The target is elongation factor Tu from Alphaproteobacteria, or possibly one domain of it: MSRWEAIVTSQPPITQQVTFIYTRDLATASAFLRDKVGLQLALNQNDLCHIYTVAPNAFLGVCVNREPPAEPGVTYSFVTPDVDSMYETLKARGVEFEAPPTLSERFNVYSCFFRGIESYRFEIQAFRNADWPAPLTAS

The starting binder is a nanobody (VHH): QVQLQESGGGLVQPGGSLRLSCAASGSISRFFLLGWYRQAPGKQRELVAAIFRSGRTNYADSVKGRFTISRDNAKNTVYLQMNSLKPEDTAVYYCTALREGRLPLYWGQGTQVTVSS

Backbone model:
């Protein structure tokens, strides 16, 4: 019954997001995400891609099906309510941060940056704008 | 569209050697990755060896130092030299090819390798 009502609705929703990055050494890159960043593996695709859960409905895949770019041109940001604790936890696991967390007054964010897979740059951040949406919870 | 056909499988004693071949119906030089997977009964397929367009090679830890992947672009053929074979190498071996940035692999039909005394 609800299936017939859905036929007249607008476009289908986007329900999940996956970002793919590329590496020449899947085992090492995958171990970095699992053991240093602390992500949980969601899917192994034929030993060519490992897809990790970042947050509910948000994923990061690391794959060997393309050459990694020398200059990716993007920063991969992980948003957390406690940047300082995340920074200390990851630093203790051996993640090398560019600097300790700092406040960007221009963008009103509290953040720090690290690397560990090819040329990709990662960020741990908290938005401080009151208008930033709260995380959605599944119902 | 490419078709892949494996050959060279068979029965061999532990410590023995086999060379698998994979003939392609078209040029292999443009594939980003050429590889060999294997599947033992009751187990998932695993990537055993890969050779990239750059010439770089990757191997599963279980076969490093024993297996060598190579290719001959003029003959459109991929090889897997398997030395010091062990009973745990018993599986169906599949030749594969991947275009850059694609997810689906092209697969051969497989060739049985059995290592038993």
């Amino acid at each position: 019954m609800s299936r017939w009502e859905a036929i007249v609705t607008s476009q289908p929703p986007i329900t999940q997001q996956v970002t793919f990055i590329y590496t020449r050494d899947l085992a090492t890159a995958s171990a970095f995400l699992r053991d240093k960043v602390g992500l949980q593996l969601a899917l192994n695709q034929n030993d060519l891609c490992h897809i990790y859960t970042v947050a509910p409905n948000a994923f990061l895949g690391v794959c060997v099906n393309r050459e990694p770019p020398a200059e990716p041109g993007v920063t991969y940001s992980f948003v957390t309510p406690d940047v300082d604790s995340m920074y200390e936890t990851l630093k203790a696991r051996g993640v090398e941060f560019e600097a300790p967390p700092t406040l960007s007054e221009r963008f009103n964010v509290y953040s720090c940056f690290f690397r560990g897979i090819e040329s990709y740059r990662f960020e741990i951040q908290a938005f401080r704008n009151a208008d930033w949406p709260a995380p959605l919870t599944a119902s | 569209q490419v078709q892949l056909q494996e050959s060279g499988g068979g029965l061999v004693q532990p410590g023995g050697s086999l060379r698998l071949s994979c003939a392609a119906s078209g040029s292999i030089s443009r594939f980003f990755l050429l590889g060999w997977y294997r599947q033992a009964p009751g187990k998932q397929r695993e990537l055993v060896a890969a050779i990239f367009r750059s010439g770089r090679t990757n191997y599963a830890d279980s076969v490093k130092g024993r297996f060598t992947i190579s290719r001959d672009n003029a003959k459109n053929t991929v090889y897997l030299q398997m030395n010091s074979l062990k009973p745990e190498d018993t599986a169906v071996y599949y030749c594969t090819a991947l275009r850059e940035g694609r997810l689906p692999l092209y697969w051969g039909q497989g060739t049985q390798v059995t290592v038993s005394s």

Residues are numbered sequentially along each chain, not by an antibody scheme. All structures and binding outcomes here come from computation rather than measurement.

The site comprises the target's strand residues Gln45, Leu48 and Cys49 and its loop residues Arg24, Asp25, Asn46 and Val64 to Glu67. At the outset, the binder's three complementarity-determining regions (CDRs) all touch it, while framework residues Tyr37 and Leu47 meet the target's Asn46 and Asp47. Each candidate carries one swap and is compared with the parent, the best design up to that point.

## Candidate 1: Leu33Arg

Relative to the parent, Leu33Arg weakens the predicted association with the target. Leu33, in CDR1, only grazes the target's Leu48, and with arginine no reliable pose emerges. A long, charged side chain may be hard to accommodate beside that nonpolar residue in this parent.

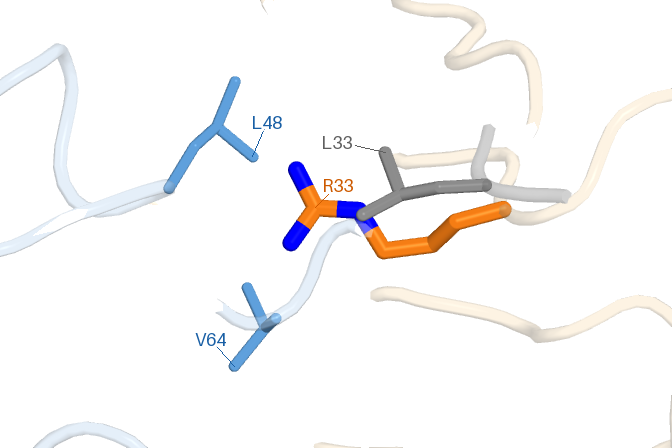
Leu33Arg near target Leu48 and Val64, with the old side chain gray, the new one orange and target residues blue. Only one of the repeated predictions is pictured each time, with dashes for its possible hydrogen bonds; the discussion ignores those that don't recur across predictions.

## Candidate 2: Leu105Pro

Introducing Leu105Pro sharply decreases predicted affinity. Leu105, in CDR3, rests against the target's Leu48, whereas the proline variant has no dependable placement. Proline shortens the hydrophobic reach and constrains the backbone, and either effect could be responsible.

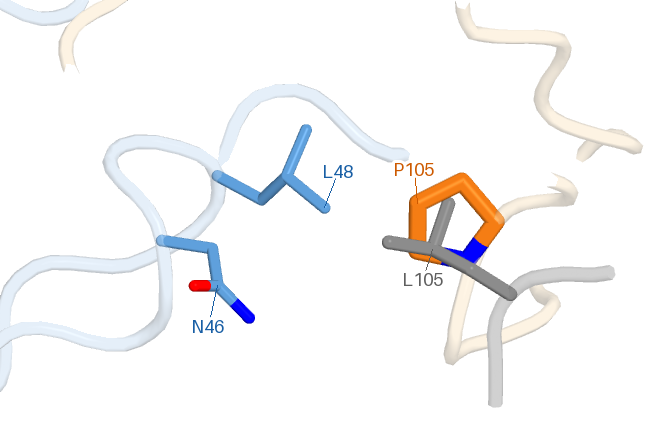
Leu105Pro with target Asn46 and Leu48.

## Candidate 3: Phe32Leu

In the Phe32Leu variant, predicted recognition of the target is far poorer than in the parent. The CDR1 phenylalanine lies against the target's Asn65, Arg66 and Glu67; with leucine, the complex becomes uncertain. Hydrophobicity alone apparently does not reproduce the ring's fit to this polar loop.

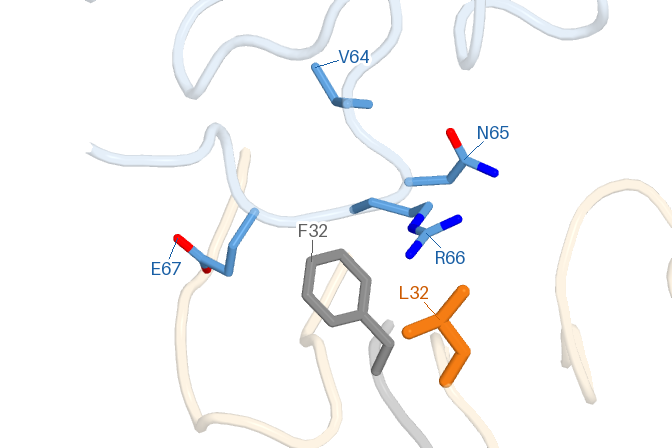
Phe32Leu beside target Val64 to Glu67.

## Candidate 4: Glu100Asp

The computed outcome of Glu100Asp is a large loss of binding. Glu100, in CDR3, makes only glancing contact with the target's Asn65, Arg66 and Glu67, yet aspartate yields no convincing pose. Since the charge is preserved, length may matter, perhaps for bringing the carboxylate toward Arg66.

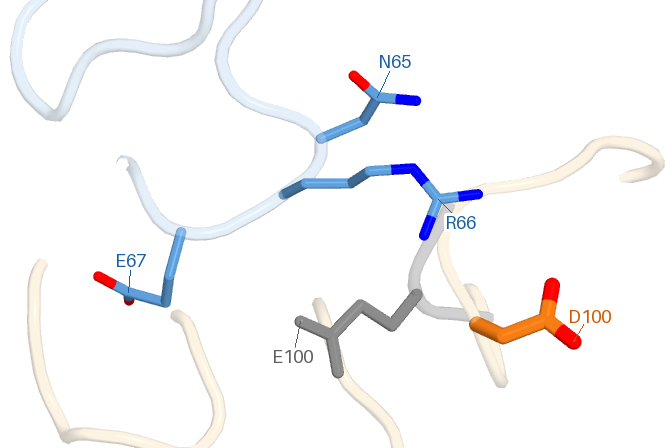
Glu100Asp with target Asn65, Arg66 and Glu67.

## Candidate 5: Arg56Gln

The binder bearing Arg56Gln is predicted to hold the target less well than the parent does. Arg56, in CDR2, forms a salt bridge with the target's Glu67. Despite their like charges, it also lies against the target's Arg24 and hydrogen-bonds to its backbone. Glutamine, shorter and neutral, leaves the pose unresolved, suggesting that these contacts outweigh the repulsion.

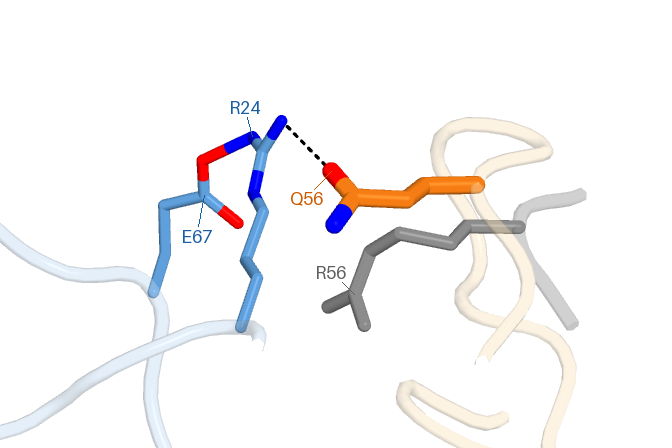
Arg56Gln with target Arg24 and Glu67.

## Candidate 6: Glu100Leu

Against the parent, Glu100Leu greatly weakens the modelled association. Glutamate's light contact with the target's Asn65 to Glu67 gives way to an uncertain complex. Taken with the aspartate result, this suggests that the position needs both reach and negative charge.

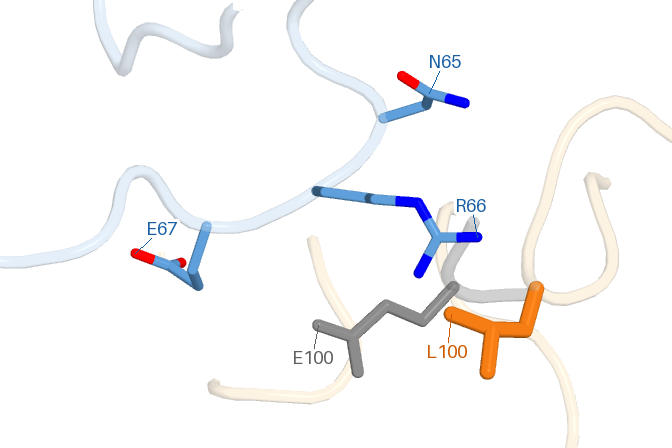
Glu100Leu with target Asn65, Arg66 and Glu67.

## Candidate 7: Pro104Asn

Introducing Pro104Asn increases predicted affinity. Neither residue at this CDR3 position makes sustained contact with the target, but the neighboring Leu103 now settles against the target's Asn65. Removing proline's constraint may let the loop adjust. This candidate becomes the parent.

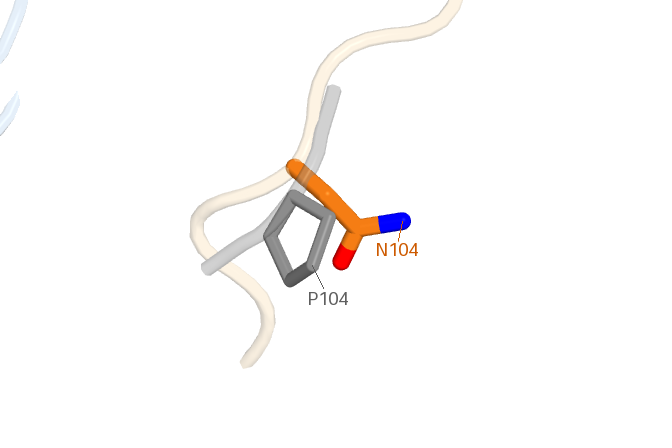
Pro104Asn, with no target residue close enough to be drawn.

## Candidate 8: Gly101Ser

With Gly101Ser, predicted recognition is much poorer than in the parent. Gly101, in CDR3, makes a backbone-to-backbone hydrogen bond with the target's Asn65, and the serine variant finds no reliable pose. Even a small side chain may crowd this close approach or disfavor a backbone shape that glycine adopts easily.

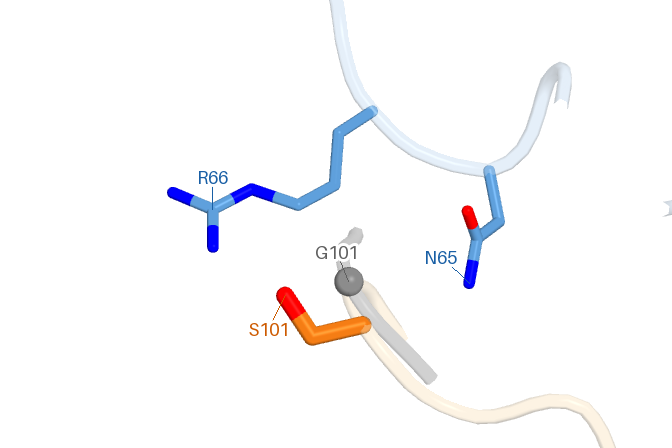
Gly101Ser with target Asn65 and Arg66.

## Candidate 9: Phe32Met

The predicted outcome of Phe32Met is a severe loss of binding. The ring's packing on the target's Asn65 to Glu67 is given up, and no credible arrangement replaces it. Methionine is more flexible than leucine, but it seems no better a substitute for phenylalanine here.

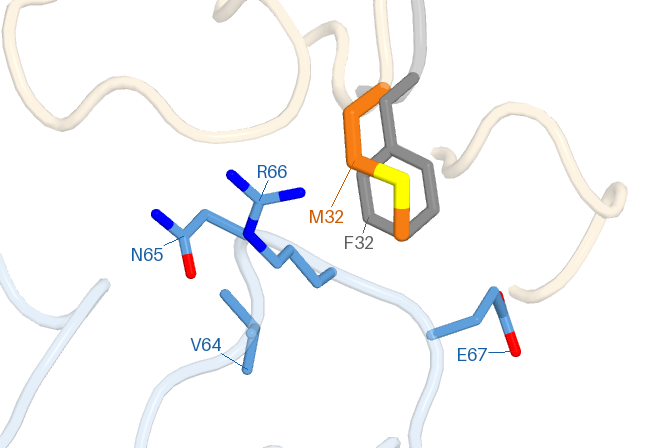
Phe32Met beside target Val64 to Glu67.

## Candidate 10: Leu33Arg with Asn104 present

The binder bearing Leu33Arg is expected to grip the target better than the parent does. Arginine, like leucine, merely brushes the target's Leu48 and Val64, and the changes lie elsewhere. In CDR2, Phe52 gains packing on the target's Arg24, and Asn58 on its Asp25. The backbone of Leu103 hydrogen-bonds to the target's Asn46, while framework Tyr37 loses its hydrogen bond to that residue and Leu47 releases the target's Asp47.

The interface thus appears to shift from the framework toward the CDRs. Only Asn104 distinguishes this candidate from the first, so the swap's predicted effect depends on its background. The new parent carries Leu33Arg/Pro104Asn.

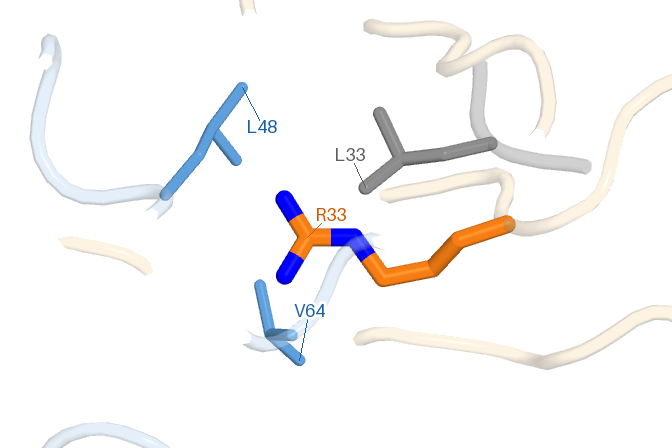
Leu33Arg in the Asn104 background, with target Leu48 and Val64.

## Candidate 11: Asn58Lys

Compared with the parent, Asn58Lys weakens the computed association. Asn58 sits against the target's Asp25, whereas lysine only skims Asp25 and Arg24. Binder Arg56 recovers a salt bridge to the target's Glu67, but Phe52 loses its packing on Arg24 and Val64, and Leu105 on Leu48. Although lysine might be expected to pair with Asp25, its length and the nearby positive Arg24 probably work against it.

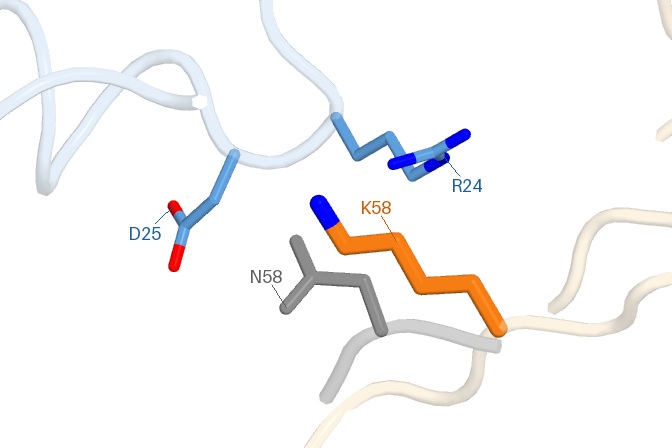
Asn58Lys with target Arg24 and Asp25.

## Candidate 12: Arg99Glu

Introducing Arg99Glu leaves predicted affinity essentially unchanged. Neither side chain at this CDR3 position engages the target steadily, which probably explains why a full charge reversal is tolerated. The parent keeps Arg99.

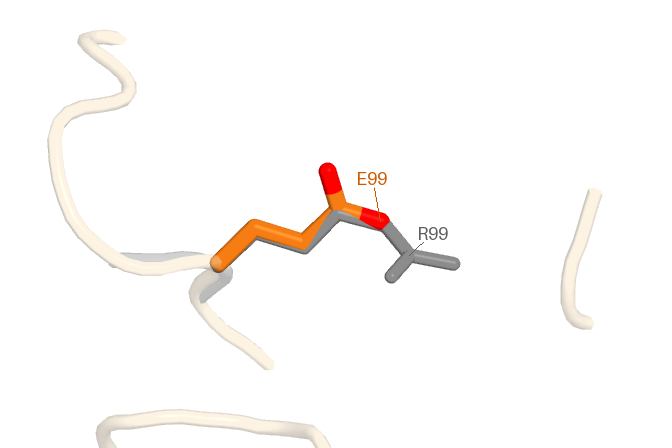
Arg99Glu, with no target residue near enough to be shown.

## Candidate 13: Leu103Ser

In the Leu103Ser variant, modelled recognition falls far below that of the parent. Leu103 packs against the target's Cys49 and hydrogen-bonds through its backbone to Asn46. Serine retains only faint contact with the target's Asn46 and Leu48. The backbone bond disappears too, suggesting that the nonpolar side chain holds this part of CDR3 in place.

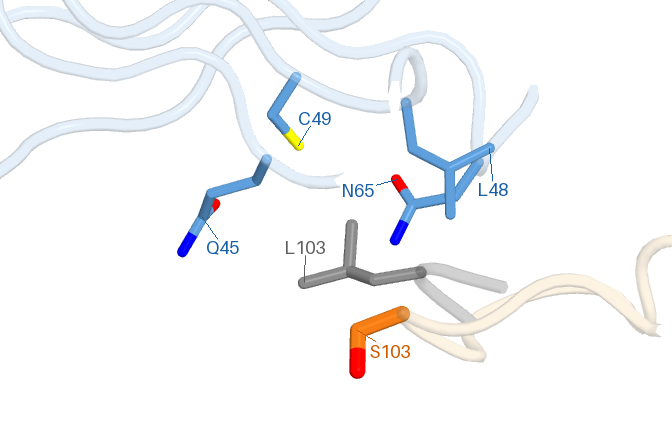
Leu103Ser with target Gln45, Leu48, Cys49 and Asn65.

## Candidate 14: Gly101Glu

The outcome of Gly101Glu is a steep predicted loss of binding. Where glycine bonds to the backbone of the target's Asn65, glutamate gives no trustworthy pose, despite the positive Arg66 nearby. As with serine, the likely difficulty is having any side chain here.

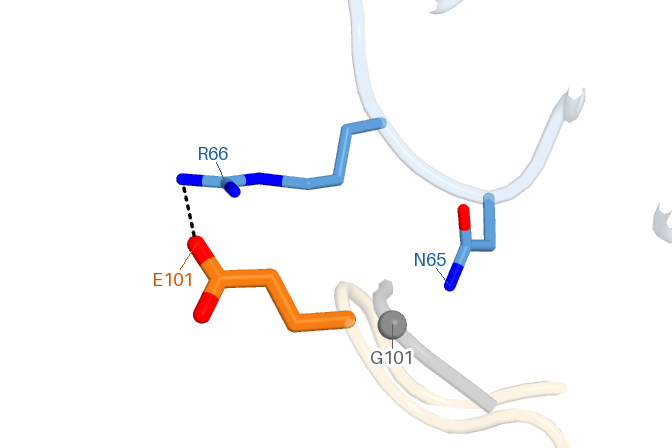
Gly101Glu with target Asn65 and Arg66.

## Candidate 15: Phe32Ser

The binder bearing Phe32Ser is predicted to stick to the target better than the parent. Serine exchanges the ring's packing on the target's Asn65 to Glu67 for a light touch on Asn65. Binder Phe52 loses the target's Val64 but gains Glu67, and Ser54 hydrogen-bonds to Glu67 through both backbone and side chain.

A small residue may make room for CDR2 to approach, which leucine and methionine might not. Those were tested in parents lacking Arg33, however, so size and background cannot be separated. The swap is kept.

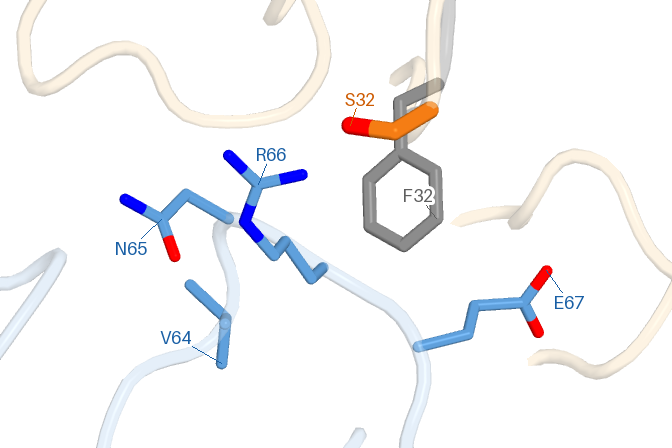
Phe32Ser beside target Val64 to Glu67.

## What the target favors

The best design overall carries Phe32Ser/Leu33Arg/Pro104Asn: QVQLQESGGGLVQPGGSLRLSCAASGSISRFSRLGWYRQAPGKQRELVAAIFRSGRTNYADSVKGRFTISRDNAKNTVYLQMNSLKPEDTAVYYCTALREGRLNLYWGQGTQVTVSS

Its interface is modelled with confidence, and its predicted binding is far better than that of the starting nanobody. None of the three new side chains makes substantial target contact, so they appear to act by repositioning other residues.

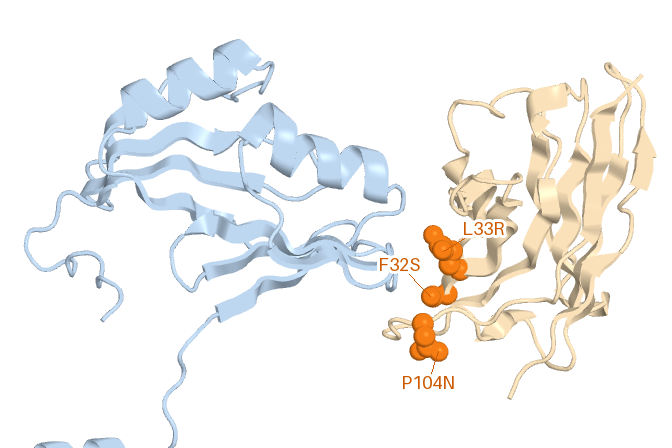
The final complex, with the target pale blue, the binder pale orange and side chains that differ from the start as orange spheres.

The predictions favor a CDR3 that combines backbone hydrogen bonds with nonpolar packing. Gly101 and Arg102 bond through their backbones to the target's Asn65. Leu98 and Leu105 cover the target's Leu48, while Leu103 packs on Gln45 and Cys49 and bonds to Asn46. Position 100 favors glutamate, which in this design forms a salt bridge with the target's Arg66.

In CDR2, the modelled interface uses an aromatic Phe52 against the target's Arg24 and Glu67, a small hydrogen-bonding Ser54 at Glu67, and a long Arg56 along Arg24. A compact, neutral Asn58 meets the target's Asp25 and the backbone of Arg24.

The predictions disfavor side chains at binder position 101, aspartate or leucine at 100, serine at 103, proline at 105, glutamine at 56 and lysine at 58, while position 99 tolerates either charge. At 32 they favor serine in the background tested, but not leucine or methionine. They favor arginine at 33 only once asparagine replaces proline at 104, so a swap rejected in one parent can be worth testing in another.